A lysine on one of the target's strands meets the starting nanobody in several ways at once: it forms a salt bridge, hydrogen-bonds to the binder's backbone and sits close to another positive charge. The target is a surface antigen domain-containing protein from Hyphomicrobiales, possibly just one domain of it.

Target sequence: MRPNLLLALACALLSGCTTTSLGRVTPGLQSTASIEKAMDGGLIGRELGKDLNSRDRRLALQAEYTALEHTPGGKPVTWKSEGGAWSGEVVAAQPYRVGSQDCRQYRHAVTGGSGTREARGTACRNEDGSWTPLT

Starting nanobody: QVQLQESGGGLVQPGGSLRLSCAASGLTSSNYIMSWYRQAPGKERELVATTFAGADYTQYADSVKGRFTISRDNAKNTVSLQMNSLKPEDTAVYYCNLALIEFFKIKNYWGQGTQVTVSS

Predicted structure:
């Protein structure tokens, strides 16, 4: 009898139990689908991302979320398409308060094809850690 | 006004090396993205390598990763592309691009291109 599966499960469970910072739980508390819904596809979900396939748009959207939620103002978050035909950079400004919410301006530059293009927007943080654009 | 000048192209045998250079003049800030693109005959221009404003952020097309190295000298506003283990498929005109990040927009500048030919 060789219960290798049980040993693997025990190790995985022990590792998972040691990461308990509430405001800084592992990436993945927000699924890509829930981030996309809250952000209305993000800047990348519009004209900026028109040449990207769905996988690359998801990578780029994750970079938008990381810039808004986890990144100091002015510091870039970058991403690369599968194959490297496209790359991008997201930079968020310092957060500011609007009522009870933190809001941030941010820009997303996409490089590839015929050069670099950019979109800009503002998003505000919801209580659940998601971000929603101002319209 | 920003101008870009590429250099370092030429004819080389398969397995050889070349170093491309792109010097920018007329810049008033260091807030820019520099990239190398290439265009083979009959093909669309494709991204090869990018160096972002932060020196630690470089990205490569999968076709060149491990063989090509992009480097940036902000003091001289120069980007270089070290190309090793060259293959016939690397034959193309190589273009330098600088995307200057301004307060309200990005402006793209292009070099004239430098020919790289990899042939026996």
């Amino acid at each position: 009898m060789r219960p290798n599966l049980l040993l693997a499960l025990a190790c995985a469970l022990l590792s998972g139990c040691t990461t308990t910072s509430l405001g800084r739980v592992t990436p993945g508390l927000q699924s890509t689908a829930s981030i996309e819904k809250a952000m209305d596809g993000g800047l990348i979900g519009r004209e900026l991302g028109k040449d990207l396939n769905s996988r690359d748009r998801r990578l780029a959207l994750q970079a938008e979320y990381t810039a808004l939620e986890h990144t100091p103002g002015g510091k870039p978050v970058t991403w690369k398409s599968e194959g490297g035909a496209w790359s991008g950079e997201v930079v968020a400004a310092q957060p500011y308060r609007v009522g009870s919410q933190d809001c941030r301006q941010y820009r997303h530059a996409v490089t590839g094809g015929s050069g670099t293009r950019e979109a800009r927007g503002t998003a505000c943080r919801n209580e659940d850690g998601s971000w929603t654009p101002l319209t | 006004q920003v101008q870009l000048q590429e250099s370092g192209g030429g004819l080389v045998q398969p397995g050889g090396s070349l170093r491309l250079s792109c010097a920018a003049s007329g810049l008033t800030s260091s807030n820019y993205i520099m990239s190398w693109y290439r265009q083979a005959p009959g093909k669309e221009r494709e991204l090869v390598a990018t160096t972002f404003a932060g020196a630690d952020y470089t990205q490569y097309a999968d076709s060149v990763k491990g063989r090509f190295t992009i480097s940036r000298d902000n003091a001289k506003n120069t980007v270089s592309l070290q190309m090793n283990s060259l293959k016939p498929e690397d034959t193309a005109v190589y273009y330098c691009n600088l995307a200057l990040i301004e307060f309200f927009k990005i402006k793209n500048y292009w070099g004239q291109g430098t020919q790289v030919t990899v042939s026996s």

Numbering runs sequentially along each chain, with no antibody scheme. That lysine is the target's Lys80, and nearby strands offer the charged Glu89, Arg107, Glu118 and Arg120, along with a small-residue stretch from Thr111 to Thr116. Every structure and every change in binding here is computed, and none has been checked by experiment. Each variant makes its replacements in the nanobody, starting from the running best.

## Variant 1: E102D

With E102D in CDR3, predicted affinity falls. Glu102 hydrogen-bonds through its backbone to the target's Arg120, whereas the shorter aspartate makes no lasting contact. The binder's Tyr57 also loses touch with the target's Pro76. The charge is unchanged, so a shift in the loop's position is a plausible cause.

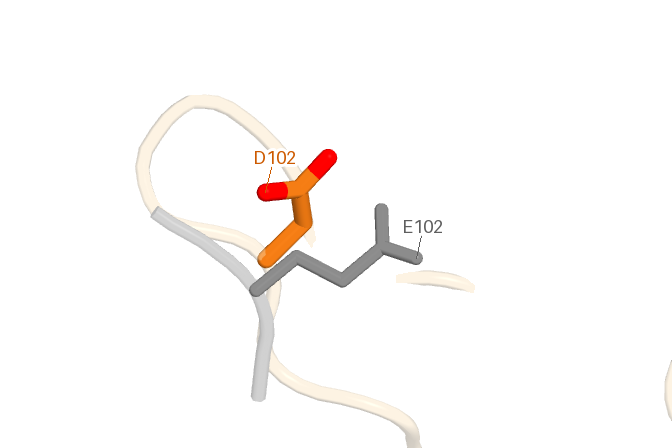
E102D, with no target residue near enough to draw; close-ups show the old side chain in gray, the new in orange and any target residues in blue. Each close-up shows one of several predicted models, with close polar atoms joined by dashes; the discussion ignores those that don't recur across predictions.

## Variant 2: T50E and F52A

T50E and F52A, both in CDR2, send predicted affinity sharply down, and the complex cannot be modelled reliably. Thr50 only brushes the target's Ser87 and Thr111, while Phe52 lies against its Thr78, Gly88 and Glu89. Either the added charge or the missing ring could be responsible.

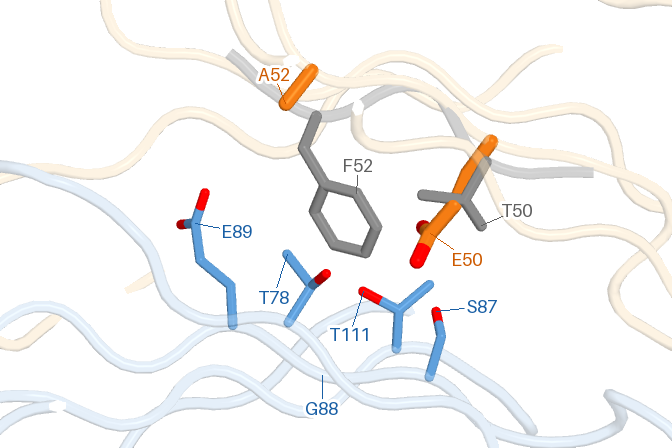
T50E and F52A overlaid on the earlier pose, with target Thr78, Ser87, Gly88, Glu89 and Thr111.

## Variant 3: N108E

Predicted affinity falls steeply with N108E in CDR3, leaving no dependable pose. Asn108 rests against the target's Gly115 and Thr116 and hydrogen-bonds to the Thr116 backbone. Glutamate is longer and cannot donate a hydrogen bond, so it probably fits this spot poorly.

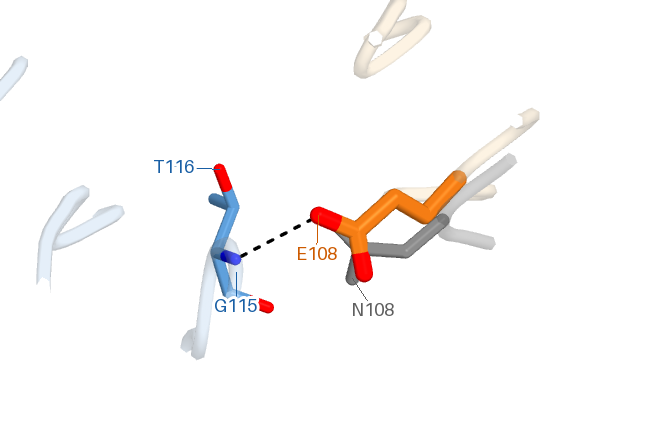
N108E beside target Gly115 and Thr116.

## Variant 4: A53S

A53S in CDR2 lowers predicted affinity. Alanine grazes the target's Glu89, and serine finds no stable partner. Farther off, the binder's Leu47 and Trp110 lose contact with the target's Gly112 and Gly115, respectively, hinting at a small shift of the whole nanobody.

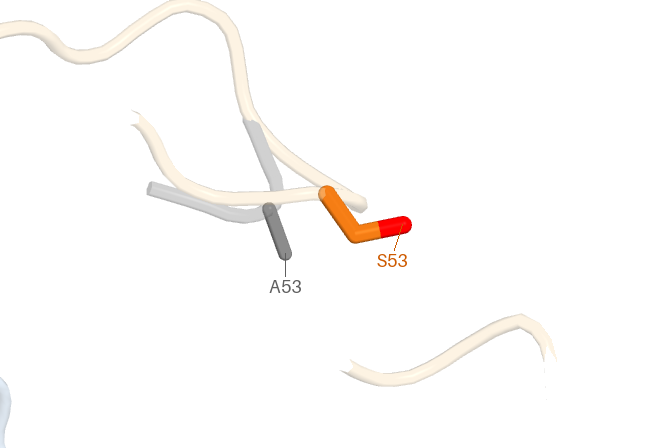
A53S, with no target residue close enough to appear.

## Variant 5: I106R

For I106R in CDR3, the fall in predicted affinity is large and the binding geometry uncertain. Ile106 nestles against the target's Thr116 and Glu118. Although arginine might seem a natural partner for that glutamate, the position may need compact, nonpolar packing more than a charge.

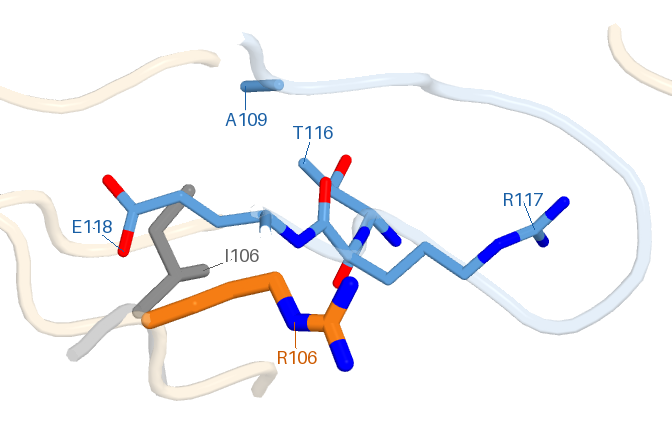
I106R placed on the earlier pose, near target Ala109, Thr116, Arg117 and Glu118.

## Variant 6: A99S

A99S in CDR3 brings a steep fall in predicted affinity, with no trustworthy model of the complex. The methyl group of Ala99 sits against the target's Thr116. Serine adds only a hydroxyl, but burying one without a hydrogen-bond partner could be costly.

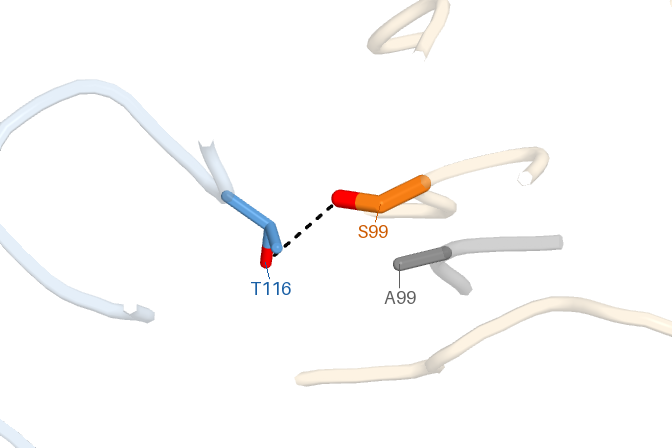
A99S next to target Thr116.

## Variant 7: Y57V and N108R

Combining Y57V in CDR2 with N108R in CDR3 cuts predicted affinity heavily and leaves the pose unresolved. Valine removes a ring that covers the target's Pro76 and Thr78, while arginine puts a long side chain where asparagine reaches the backbone of its Thr116. Their effects cannot be separated.

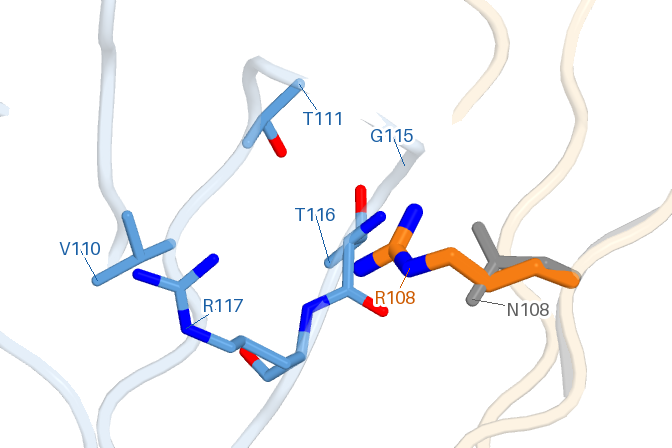
N108R superimposed on the earlier pose, with target Val110, Thr111, Gly115, Thr116 and Arg117.

## Variant 8: N97F and F104S

When N97F and F104S enter CDR3 together, predicted affinity falls a long way and no convincing pose emerges. Asn97 makes only glancing contact with the target's Thr116, as does Phe104 with its Arg120. Such light contacts do not explain the result, though the loop's shape may be disturbed.

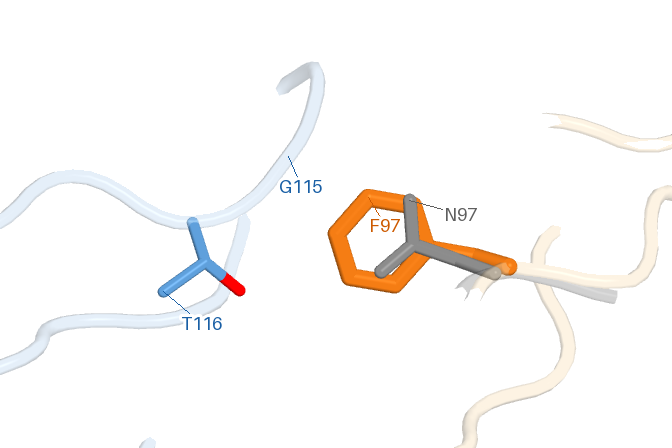
N97F near target Gly115 and Thr116.

## Variant 9: S35D

S35D in CDR1 makes predicted affinity fall sharply, and the nanobody's placement becomes doubtful. Ser35 lies just within reach of the target's Thr111. Aspartate probably brings a charge into a sheltered space with nothing to balance it.

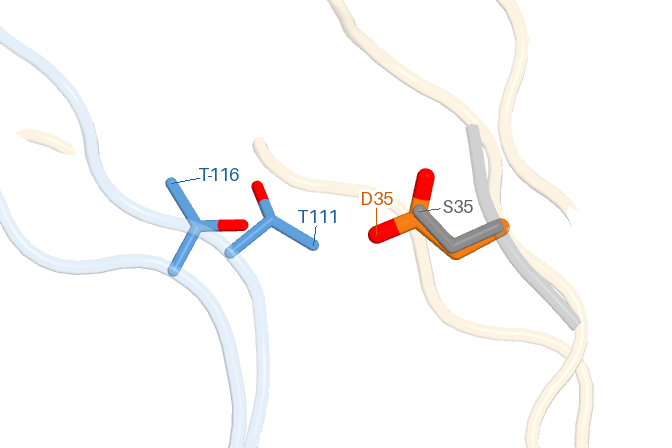
S35D laid over the earlier pose, facing target Thr111 and Thr116.

## Variant 10: I106Y and N108Q

The CDR3 pair I106Y and N108Q produces a large fall in predicted affinity, with no reliable bound structure. Both original residues touch the target's Thr116, and both replacements are bigger. Crowding is a reasonable guess, but neither is tested alone.

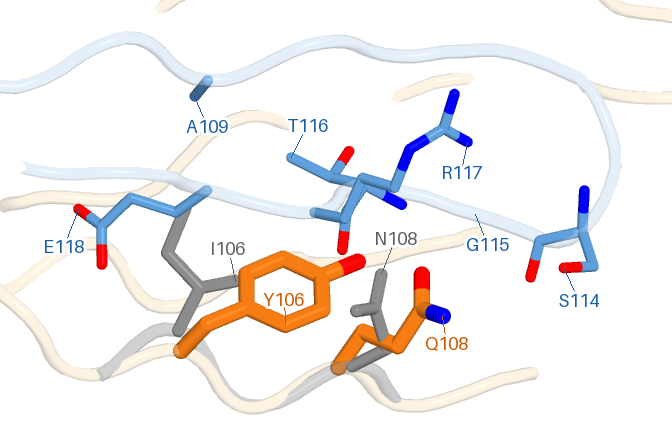
I106Y and N108Q on the earlier pose, with target Ala109 and Ser114 through Glu118.

## Variant 11: I106L

With I106L in CDR3, predicted affinity rises, and this becomes the running best. Leucine meets the same target residues as isoleucine, Thr116 and Glu118, while the binder's Asn108 loses its packing against Thr116 but keeps the hydrogen bond. The contacts do not explain the gain. Leucine has the same size and nonpolar character, so its different branching may simply fit better.

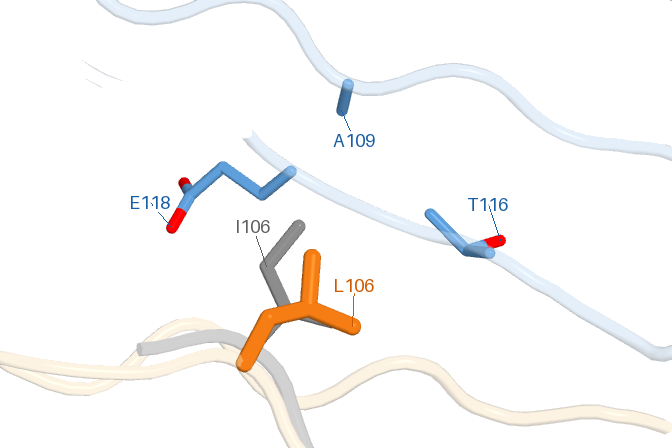
I106L with target Ala109, Thr116 and Glu118.

## Variant 12: I101V and F104L

Adding I101V and F104L to CDR3 drives predicted affinity far down, and the pose is no longer credible. In the running best, Ile101 skims the target's Arg107, Glu118 and Arg120, and Phe104 skims that last arginine. Both replacements are smaller, but these faint contacts leave the size of the loss unexplained.

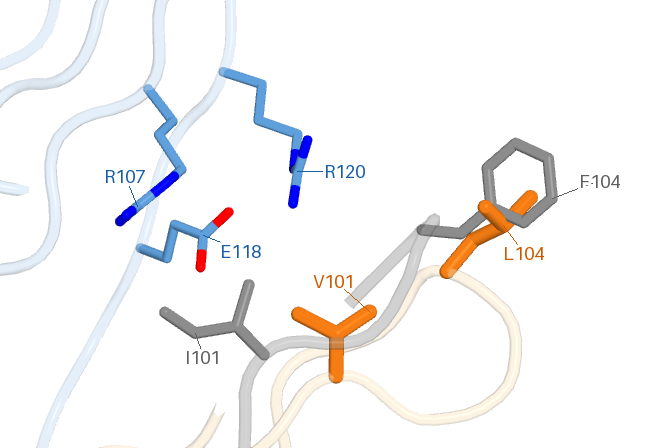
I101V and F104L near target Arg107, Glu118 and Arg120.

## Variant 13: A55S

Predicted affinity falls with A55S in CDR2. Ala55 sits snugly against the target's Pro76, whereas serine only grazes Pro76 and Glu89. The binder's Leu106 gains a contact with the target's Arg117, apparently too little to compensate. A methyl group likely suits the nonpolar proline ring better.

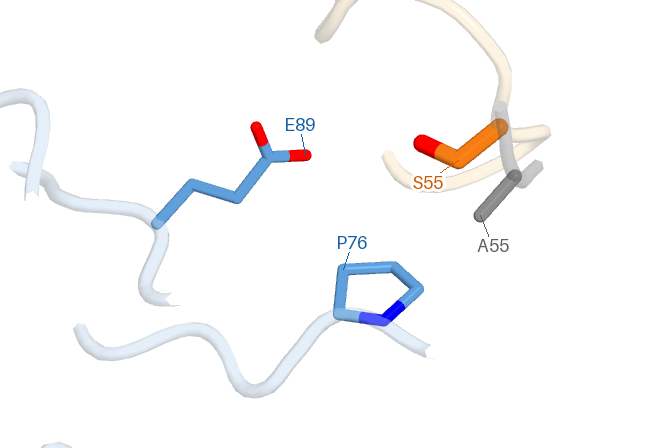
A55S beside target Pro76 and Glu89.

## Variant 14: N108V

N108V in CDR3 causes a major fall in predicted affinity and an unreliable pose. Valine's side chain cannot reproduce asparagine's hydrogen bond to the target's Thr116 backbone. Together with the glutamate, arginine and glutamine variants, this suggests that both the amide and its short reach matter.

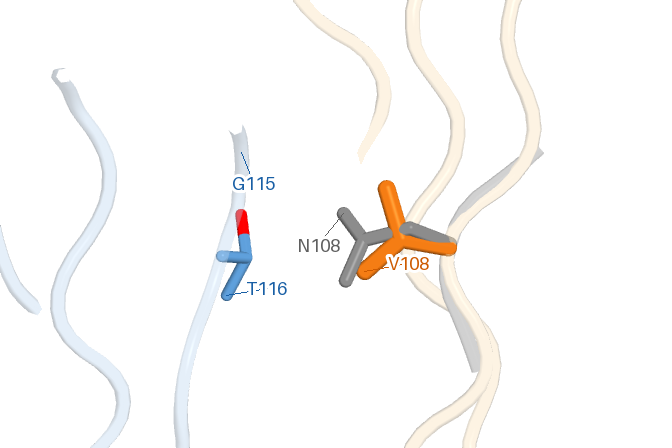
N108V set into the earlier pose, by target Gly115 and Thr116.

## Variant 15: F52Y and I101R

F52Y in CDR2 and I101R in CDR3 raise predicted affinity, and both join Leu106 in the running best. Tyrosine keeps phenylalanine's packing against the target's Ser87, Gly88 and Glu89, though not Thr78. It adds hydrogen bonds to Ser87, Thr111 and the backbone of Ser87 and Gly88.

Where isoleucine made only light contact, Arg101 forms salt bridges with the target's Glu89 and Glu118 and lies along Arg107 and Glu118. The two glutamates probably offset the like charges of nearby Arg107 and Arg120. Both replacements add polar contacts, so the credit cannot be assigned to either.

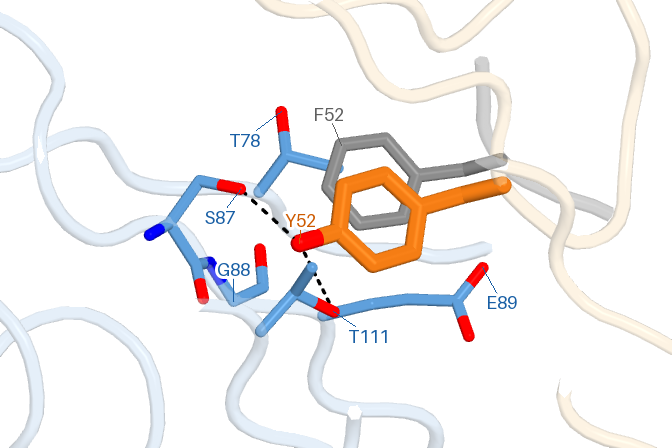
F52Y among target Thr78, Ser87, Gly88, Glu89 and Thr111.

## Variant 16: S35N and Y52H

Under S35N in CDR1 and Y52H in CDR2, predicted affinity falls steeply and no pose can be trusted. Histidine is probably too short to match tyrosine's hydrogen bonds to the target's Ser87, Gly88 and Thr111. Asparagine adds bulk beside the same Thr111, so either could do the damage.

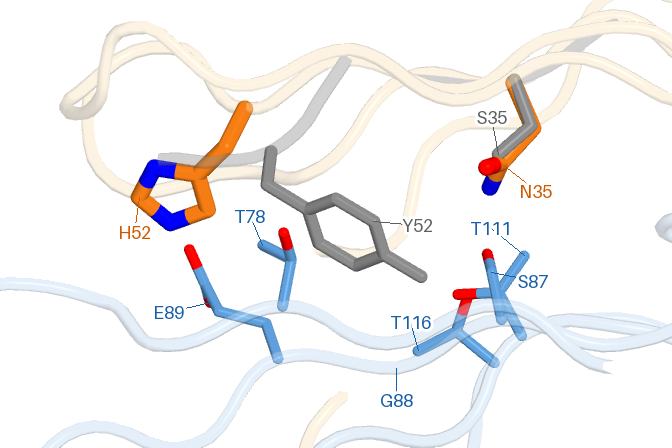
S35N and Y52H overlaid on the earlier pose, with target Thr78, Ser87, Gly88, Glu89, Thr111 and Thr116.

## Variant 17: S35D and Y52F

S35D paired with Y52F gives a large fall in predicted affinity, with the complex poorly defined. Phenylalanine lacks the hydroxyl that bonds to the target around Ser87. However, S35D alone already caused such a fall, so this says little about the hydroxyl's worth.

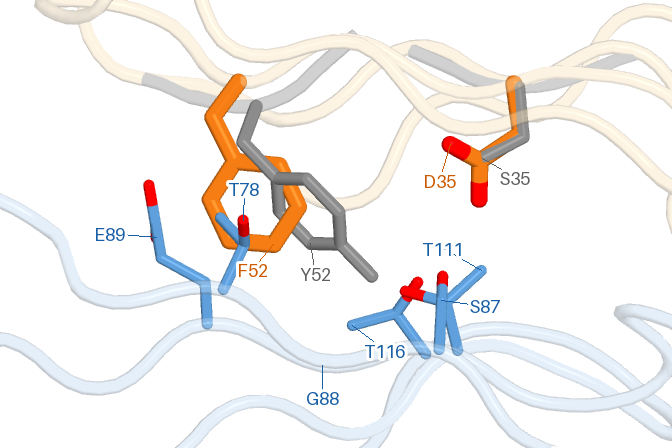
S35D and Y52F placed on the earlier pose, with target Thr78, Ser87, Gly88, Glu89, Thr111 and Thr116.

## Variant 18: S35D and R101H

Predicted affinity falls heavily with S35D and R101H, and the binding mode is uncertain. Histidine, shorter and mostly neutral, is unlikely to bridge the target's Glu89 and Glu118 as arginine does. Once again, the aspartate near the target's Thr111 could account for the loss by itself.

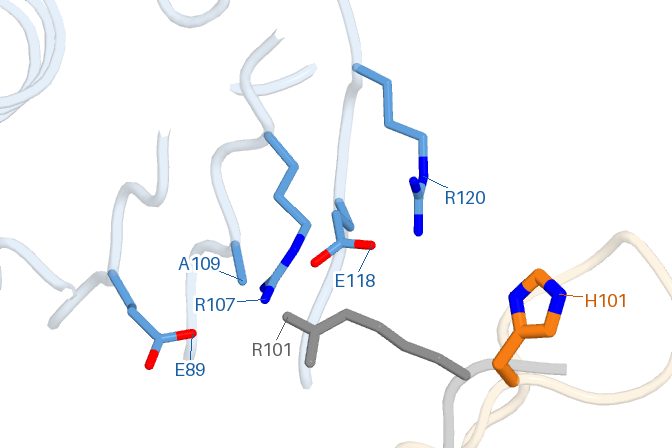
R101H superimposed on the earlier pose, among target Glu89, Arg107, Ala109, Glu118 and Arg120.

## What the target asks of a binder

The best design overall is variant 15, carrying F52Y, I101R and I106L. Its predicted affinity is far above the starting nanobody's, and its interface is modelled with confidence.

Final nanobody: QVQLQESGGGLVQPGGSLRLSCAASGLTSSNYIMSWYRQAPGKERELVATTYAGADYTQYADSVKGRFTISRDNAKNTVSLQMNSLKPEDTAVYYCNLALREFFKLKNYWGQGTQVTVSS

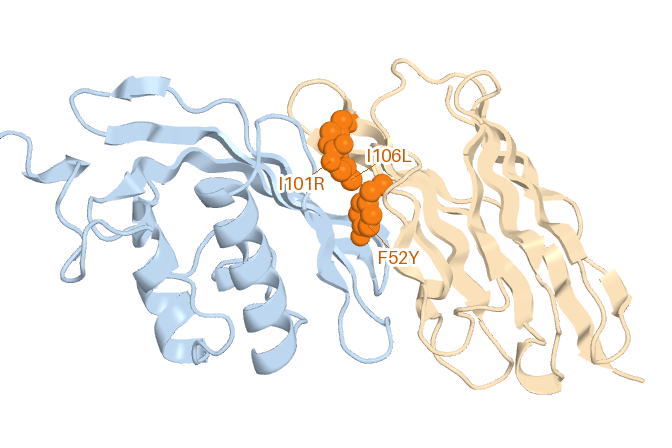
The final complex, with the target in pale blue, the binder in pale orange and the changed side chains as orange spheres.

The predictions favor a hydrogen-bonding aromatic at binder position 52, facing the target's Ser87, Gly88 and Thr111, together with a long positive side chain at 101 to span its Glu89 and Glu118. Around the target's Thr116, they favor a close fit: alanine at 99, leucine at 106 and asparagine at 108. The binder's Ala55 and Tyr57 supply nonpolar surface near the target's Pro76.

The framework also carries much of the modelled interface, although no variant tests it. Its Tyr60 and Asp62 hold the target's Lys80, while its Tyr37, Leu47 and Trp110 cover the target's Ala85, Trp86 and the stretch from Thr111 to Gly115.

The predictions disfavor charged replacements at binder positions 35, 106 and 108, serine in place of alanine at 53, 55 or 99, and shortening Glu102. Added polarity looks most useful where the target offers a partner within reach.